The target is dihydrofolate reductase from an unclassified Geobacter.

Target sequence: MTDQDMPIRIIAAMTGEGVIGAGNKLPWHIPAELQLFRQLTLGGTVIMGRRTFQSIGRPLPGRHNIVLSSTVPVLEGAQTARSFGEALDKGRQAQRPIFIIGGVQLFREALPIADGMYISLIHHPYPGDVYFPPFDQERWRLEKEQPFEQFTLRSYVRIR

Starting minibinder sequence: MPSSKLKKFLEKIYFKLRDRLSELYKKMMKNGGKGEAKKEYEEFDKFIEAFEEFLAKNFGLYLP

The predicted pose of the binder on its target:
Amino acid sequence: MTDQDMPIRIIAAMTGEGVIGAGNKLPWHIPAELQLFRQLTLGGTVIMGRRTFQSIGRPLPGRHNIVLSSTVPVLEGAQTARSFGEALDKGRQAQRPIFIIGGVQLFREALPIADGMYISLIHHPYPGDVYFPPFDQERWRLEKEQPFEQFTLRSYVRIR
Amino acid sequence: MPSSKLKKFLEKIYFKLRDRLSELYKKMMKNGGKGEAKKEYEEFDKFIEAFEEFLAKNFGLYLP
Repeated sequence: MTDQDMPIRIIAAMTGEGVIGAGNKLPWHIPAELQLFRQLTLGGTVIMGRRTFQSIGRPLPGRHNIVLSSTVPVLEGAQTARSFGEALDKGRQAQRPIFIIGGVQLFREALPIADGMYISLIHHPYPGDVYFPPFDQERWRLEKEQPFEQFTLRSYVRIR
Repeated sequence: MPSSKLKKFLEKIYFKLRDRLSELYKKMMKNGGKGEAKKEYEEFDKFIEAFEEFLAKNFGLYLP
């Protein structure tokens, strides 16, 4: 088994308009969506930006945490990386599925190379000012939809 | 069997505690990741871990 066999997936929650944030936090609190996020990522590697890490406030338990930071502000329980490429190299060494969990700039960098996406489509149209990056939907096949009370999980795989 | 109302109330409290943790993390980092701000963060984080364990064991809530 090679490091090319470990999948790289984007995982994000957004409204129908693509809202992923309002200021520096999510505009919603949906416990079932957080539980799903945990179920999908537990035991894997999570890669995130510094602001996303600040919003979470600590390393996510039971996962290999990698935070993009050009300085040493990230503390115990998480590795730092100075670039997306370095973060991927560190993630691949762990030999676990890799999840890109935000923010916007990391999603932009991941979209050209990710093997799949897990998108929680939030039913209520929460307003916000941070949006998921545009992407070419023709390059992604919807493989599965799972409805929940407040959101629908869409699982995508990359075409090609 | 815990009540649905109690579960929802505890979920609301949990999110307020996580917002507080994020604030304490930011405060700690403004103080160079040390001192009393660090101790305050670490104590609160330990409290949240215990609360998460309580939620998981008593309500089946496995939050991040």

All structures and binding effects described here are computed predictions, and none has been measured.

## Binder positions 18 and 62

How does R18W+Y62S affect binding to the target? Predicted binding suffers. In the starting design, R18 in the binder's first helix hydrogen-bonds to the backbone of target I56, despite lying near the like-charged target R58. Y62, in the binder's tail, rests against target R38. The candidate cannot be placed reliably on the target, and neither replacement can be blamed alone. The starting design remains the running best.

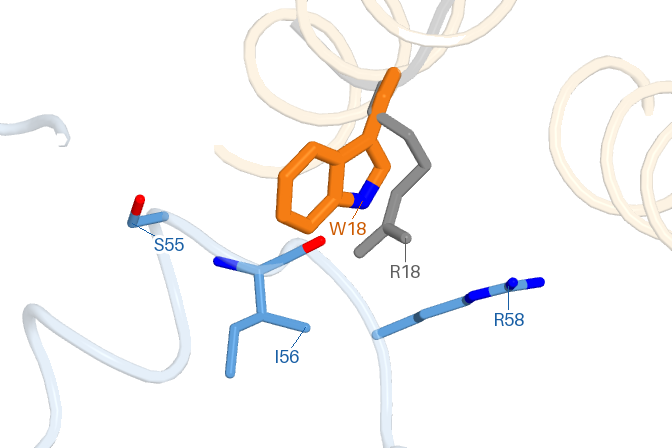
R18W, overlaid on the earlier pose near target S55, I56 and R58, with the old side chain gray, the new one orange and target residues blue. Dashes in these pictures mark polar contacts in a single prediction; the text goes by what most predictions agree on, which may be fewer bonds.

## Binder position 63

Does L63F make the association less stable? Yes, it is predicted to. The tail's leucine lies against target P31, whereas the phenylalanine candidate has no dependable binding arrangement. A rigid ring may be too bulky here, and L63 stays.

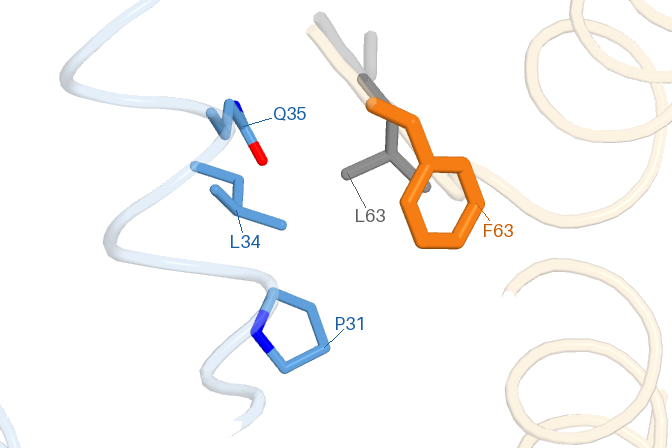
L63F beside target P31, L34 and Q35.

## Binder position 64

True or false: P64L strengthens binding? True, predicted binding improves. The terminal proline touches target L34, while leucine reaches target R58, L60 and P61 and keeps the backbone hydrogen bond to target R63. The longer nonpolar side chain probably fills this patch better. Binder R18 also no longer sits close to target R58, which may ease repulsion. This candidate becomes the running best.

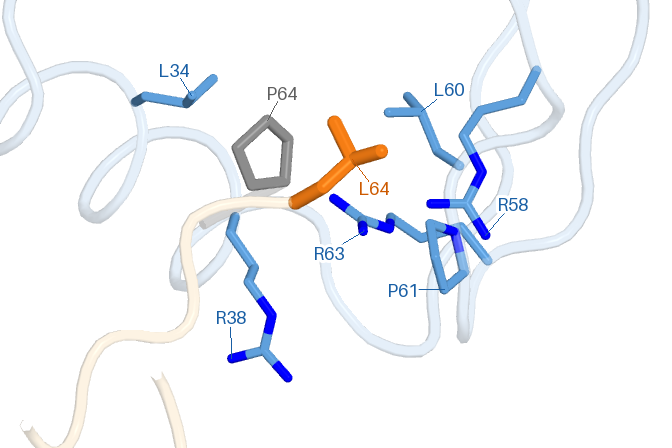
P64L among target L34, R38, R58, L60, P61 and R63.

## Binder position 62

What does Y62P do to binding? Modelled binding improves. Proline leans on target R38 as tyrosine does, but its neighbours gain contacts: the backbone of binder G60 hydrogen-bonds to target Q35, and binder L63 meets target L34. Proline restricts the backbone, so it may hold the tail in a shape that suits this surface. Y62P is carried forward.

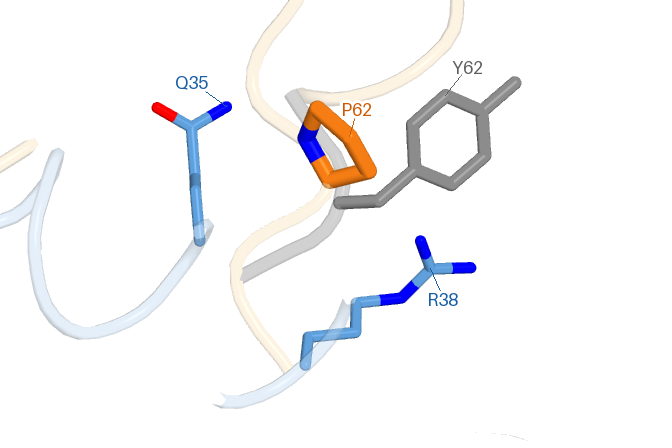
Y62P near target Q35 and R38.

## Binder position 45

Does D45L destabilise the complex? No, the predicted association becomes more stable. Aspartate, in the binder's second helix, forms a salt bridge with target R58, and leucine trades that for nonpolar contact with the same residue. Arginine has a hydrocarbon stem as well as a charged tip. Covering the stem may be worth more here, since binder E52 already pairs with the charge. D45L joins the running best.

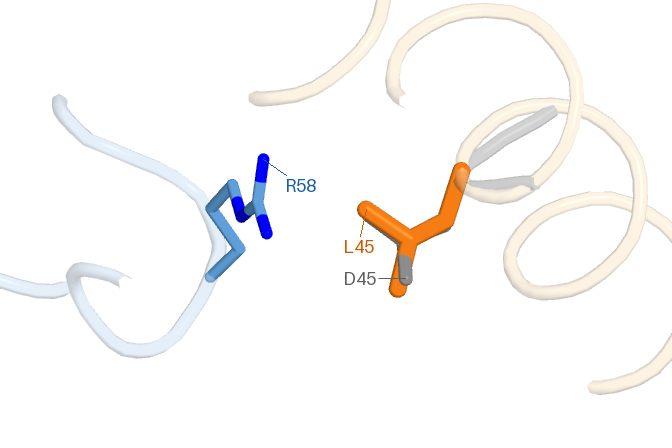
D45L beside target R58.

## Binder position 25

True or false: Y25F tightens binding? False, predicted binding gets weaker. Both rings nestle against target F53, Q54, G57 and L75 from the first helix. With the hydroxyl gone, binder M29 gains contact with target P73 and binder Y41 loses contact with target L75. These shifts do not clearly explain the decline. Y25 is retained.

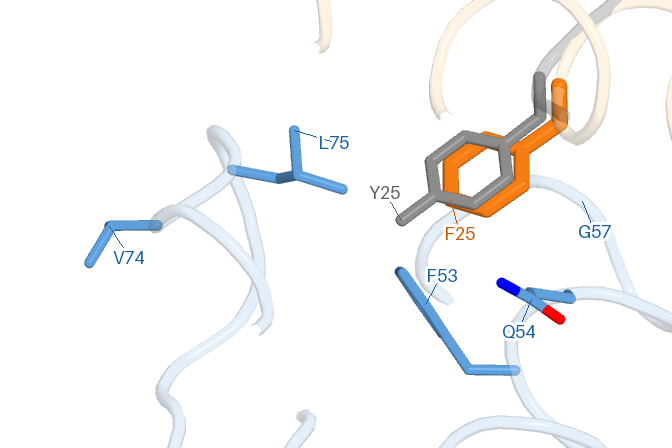
Y25F with target F53, Q54, G57, V74 and L75.

## Binder positions 29 and 48

What is the effect of M29E+I48F? Binding is predicted to improve. Methionine, late in the first helix, only grazes target T71. Glutamate forms a salt bridge with target R50, hydrogen-bonds to target Q54 and lies against target P73. In the second helix, I48 has no lasting target contact, and F48 just brushes target R58.

Elsewhere, binder L64 exchanges target R58 for F37, binder Y41 loses target L75, and a salt bridge from binder E49 to target R58 disappears. The glutamate's polar partners are a plausible source of the gain, but neither replacement is tested alone. Both enter the running best.

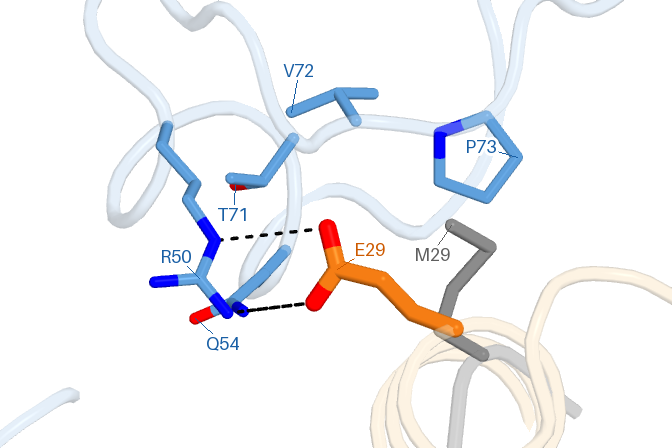
M29E among target R50, Q54, T71, V72 and P73.

## Binder position 13

Does I13M loosen the association? No, computed stability is about the same. Neither side chain makes steady contact with the target from this site in the first helix, which probably explains the indifference. I13 stays.

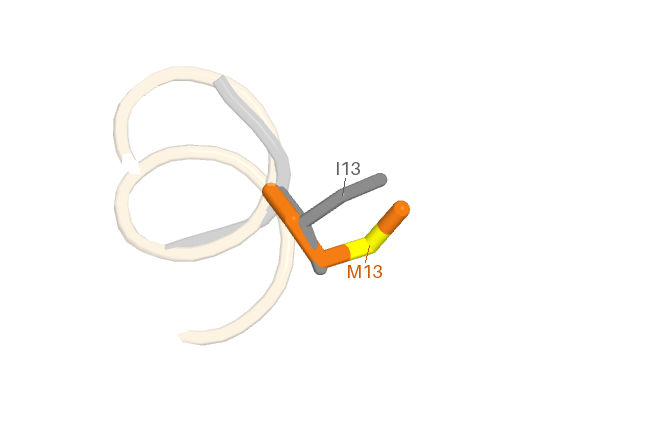
I13M, with no target residue close enough to draw.

## Binder position 63 again

True or false: L63T strengthens binding? False, predicted binding is essentially unchanged. Leucine sits against target P31, L34 and Q35, while the smaller threonine only skims target L34 and R38. Binder P62 shifts from target R38 to P31, and the contacts of binder G60 with target Q35 and binder E29 with target P73 lapse. Meanwhile, binder Y41 regains target L75 and binder E49 regains its salt bridge to target R58. Gains and losses may cancel, and L63 is kept.

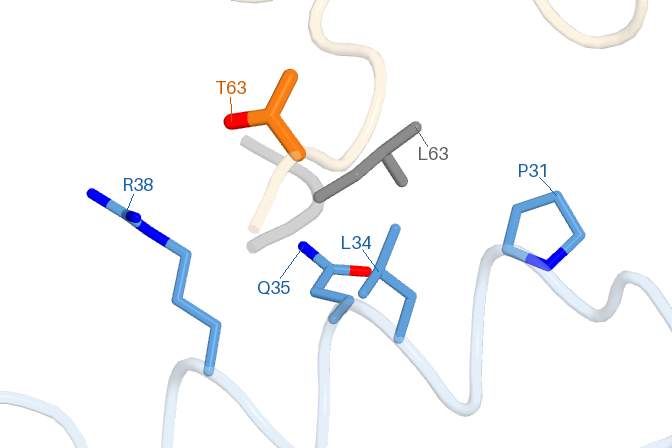
L63T near target P31, L34, Q35 and R38.

## Binder position 57

How does K57N affect binding? Modelled binding is about the same. This replacement removes a positive charge late in the second helix, where neither residue consistently touches the target. The running best keeps K57.

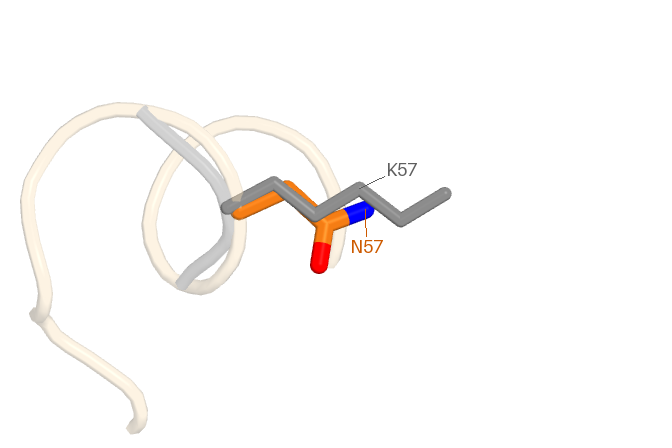
K57N, with no target residue near enough to show.

## Binder position 42

Does E42K make the complex less stable? No, predicted stability hardly changes. Neither glutamate nor lysine engages the target from this second-helix site, so the charge reversal seems to go unfelt. It is not adopted.

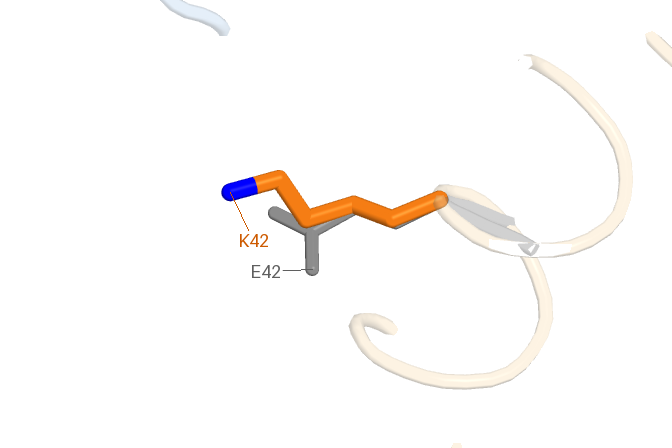
E42K, with no target residue within drawing range.

## Binder positions 25 and 63

True or false: Y25W+L63G improves binding? False, binding is predicted to weaken. Tryptophan keeps the tyrosine's partners and adds target V72 and P73. Glycine gives up the leucine's fit against target P31, L34 and Q35, leaving faint contact with L34 and R38. Binder E49 gains a salt bridge to target R58, and binder P62 reaches target Q35.

The larger ring may fit awkwardly, or glycine may leave the tail too flexible, and the pair cannot tell us which. Both replacements are set aside.

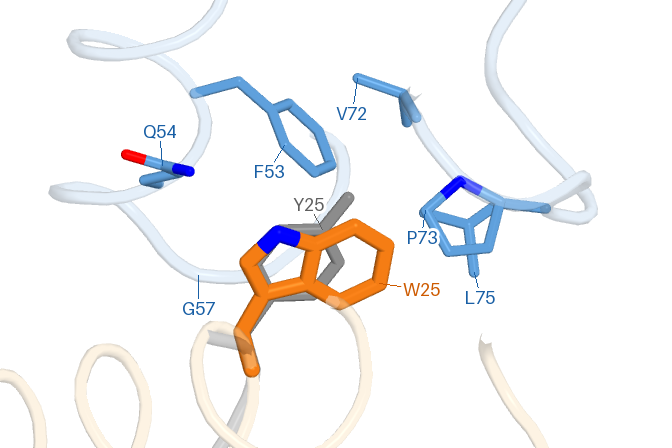
Y25W with target F53, Q54, G57, V72, P73 and L75.

## Binder position 52

What does E52T do to binding? Predicted binding is essentially unaltered. The glutamate's salt bridge from the second helix to target R58 gives way to a glancing touch. Binder F48 settles against that arginine and binder P62 meets target Q35, which may compensate. E52 stays.

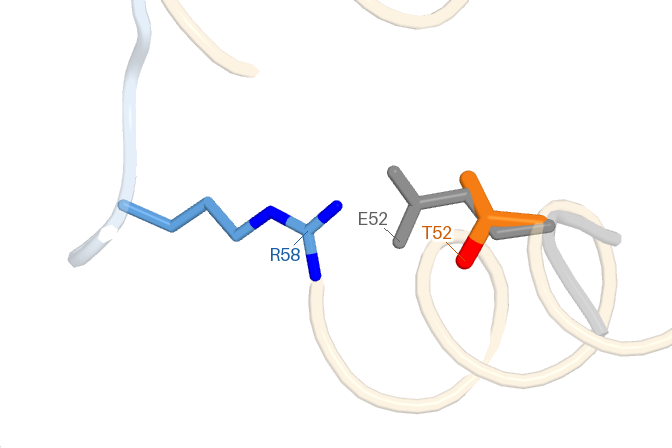
E52T beside target R58.

## Binder positions 43 and 56

Does E43K+A56S destabilise the association? No, it is modelled as about equally stable. Both sites lie in the second helix and lack steady target contact before and after, so the added polarity and reversed charge have no evident partner. Neither replacement is kept.

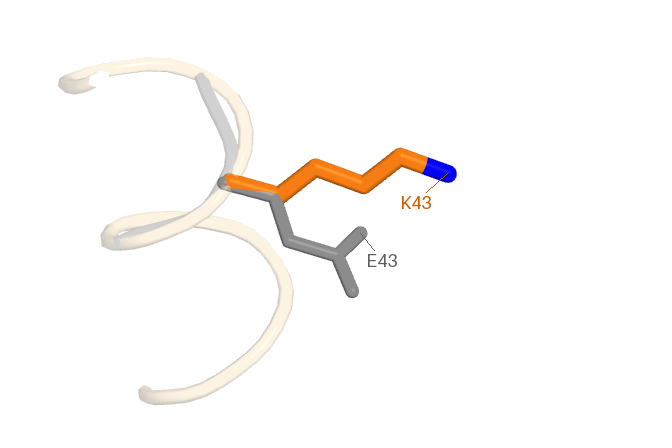
E43K, with no target residue nearby to draw.

## Binder position 21

True or false: L21E strengthens binding? False, predicted binding gets far weaker. Leucine, in the first helix, presses against target G57 and R58, and with glutamate no trustworthy placement emerges. An acid near arginine might look attractive, but it probably removes nonpolar packing and forces a charge into a sheltered spot. L21 is retained.

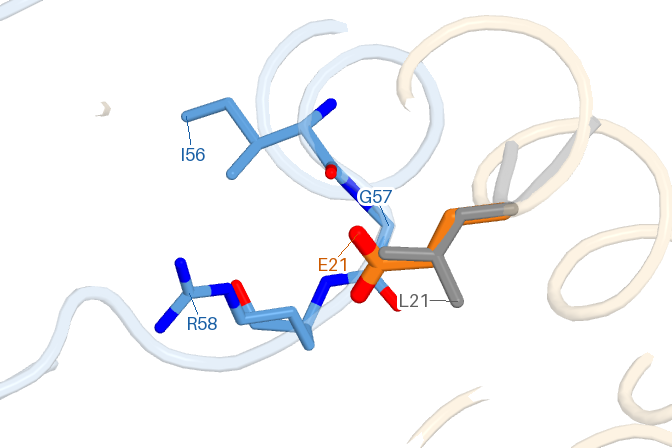
L21E, overlaid on the earlier pose near target I56, G57 and R58.

## Binder position 11

What is the effect of E11L? Computed binding is about the same. Both side chains lie against target P31 from the first helix, suggesting that this contact does not depend on charge. E11 stays.

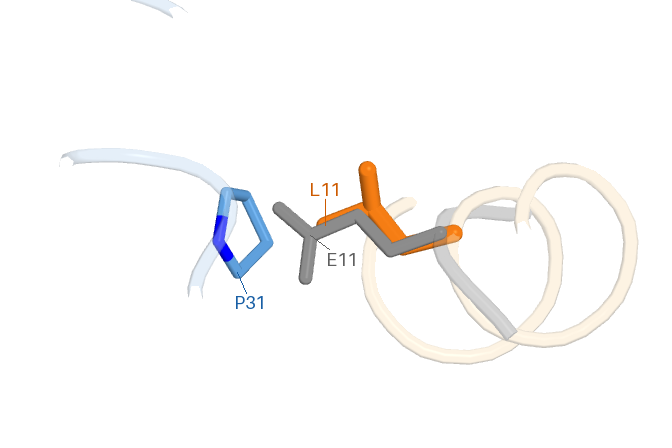
E11L beside target P31.

## The resulting design

The overall best carries M29E+D45L+I48F+Y62P+P64L. It is predicted to bind far better than the starting design, and its interface is modelled with confidence.

Final sequence: MPSSKLKKFLEKIYFKLRDRLSELYKKMEKNGGKGEAKKEYEEFLKFFEAFEEFLAKNFGLPLL

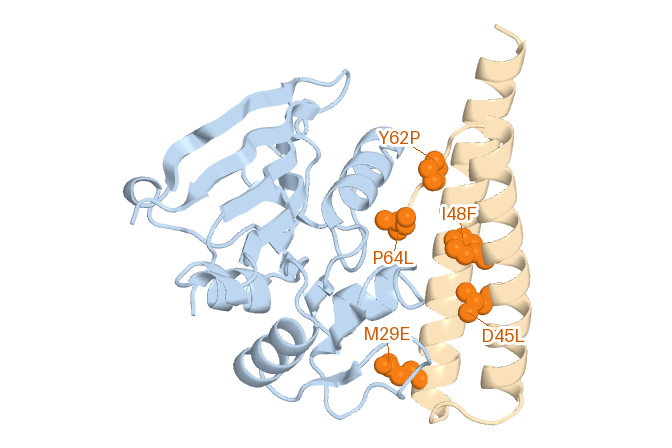
The whole final complex, with the target pale blue, the binder pale orange and the side chains that differ from the start as orange spheres.

## What this target wants

The predictions favor nonpolar cover around target G57 and R58, supplied by binder L21 and L45. At binder position 25, tyrosine is preferred to phenylalanine against target F53, Q54, G57 and L75. Binder E29 suits target R50 and Q54, although its benefit is seen only together with F48. In the tail, the predictions favor proline at 62, beside target R38, and leucine at 64, against target L34, F37 and L60.

Other binder contacts persist without being tested: F15 against target H29, P31 and L34, the salt bridge from D19 to target K25, and hydrogen bonds from S22 and Y41 to the target backbone at Q54 and G57. Binder positions 11, 52 and 63 each tolerate an alternative, and the replacements tried at 13, 42, 43, 56 and 57 make little predicted difference.

Above all, the predictions argue against glutamate at binder position 21. They also disfavor phenylalanine at 63 and the pairs R18W+Y62S and Y25W+L63G. Around target R58, they favor a snug nonpolar fit over simply adding opposite charge.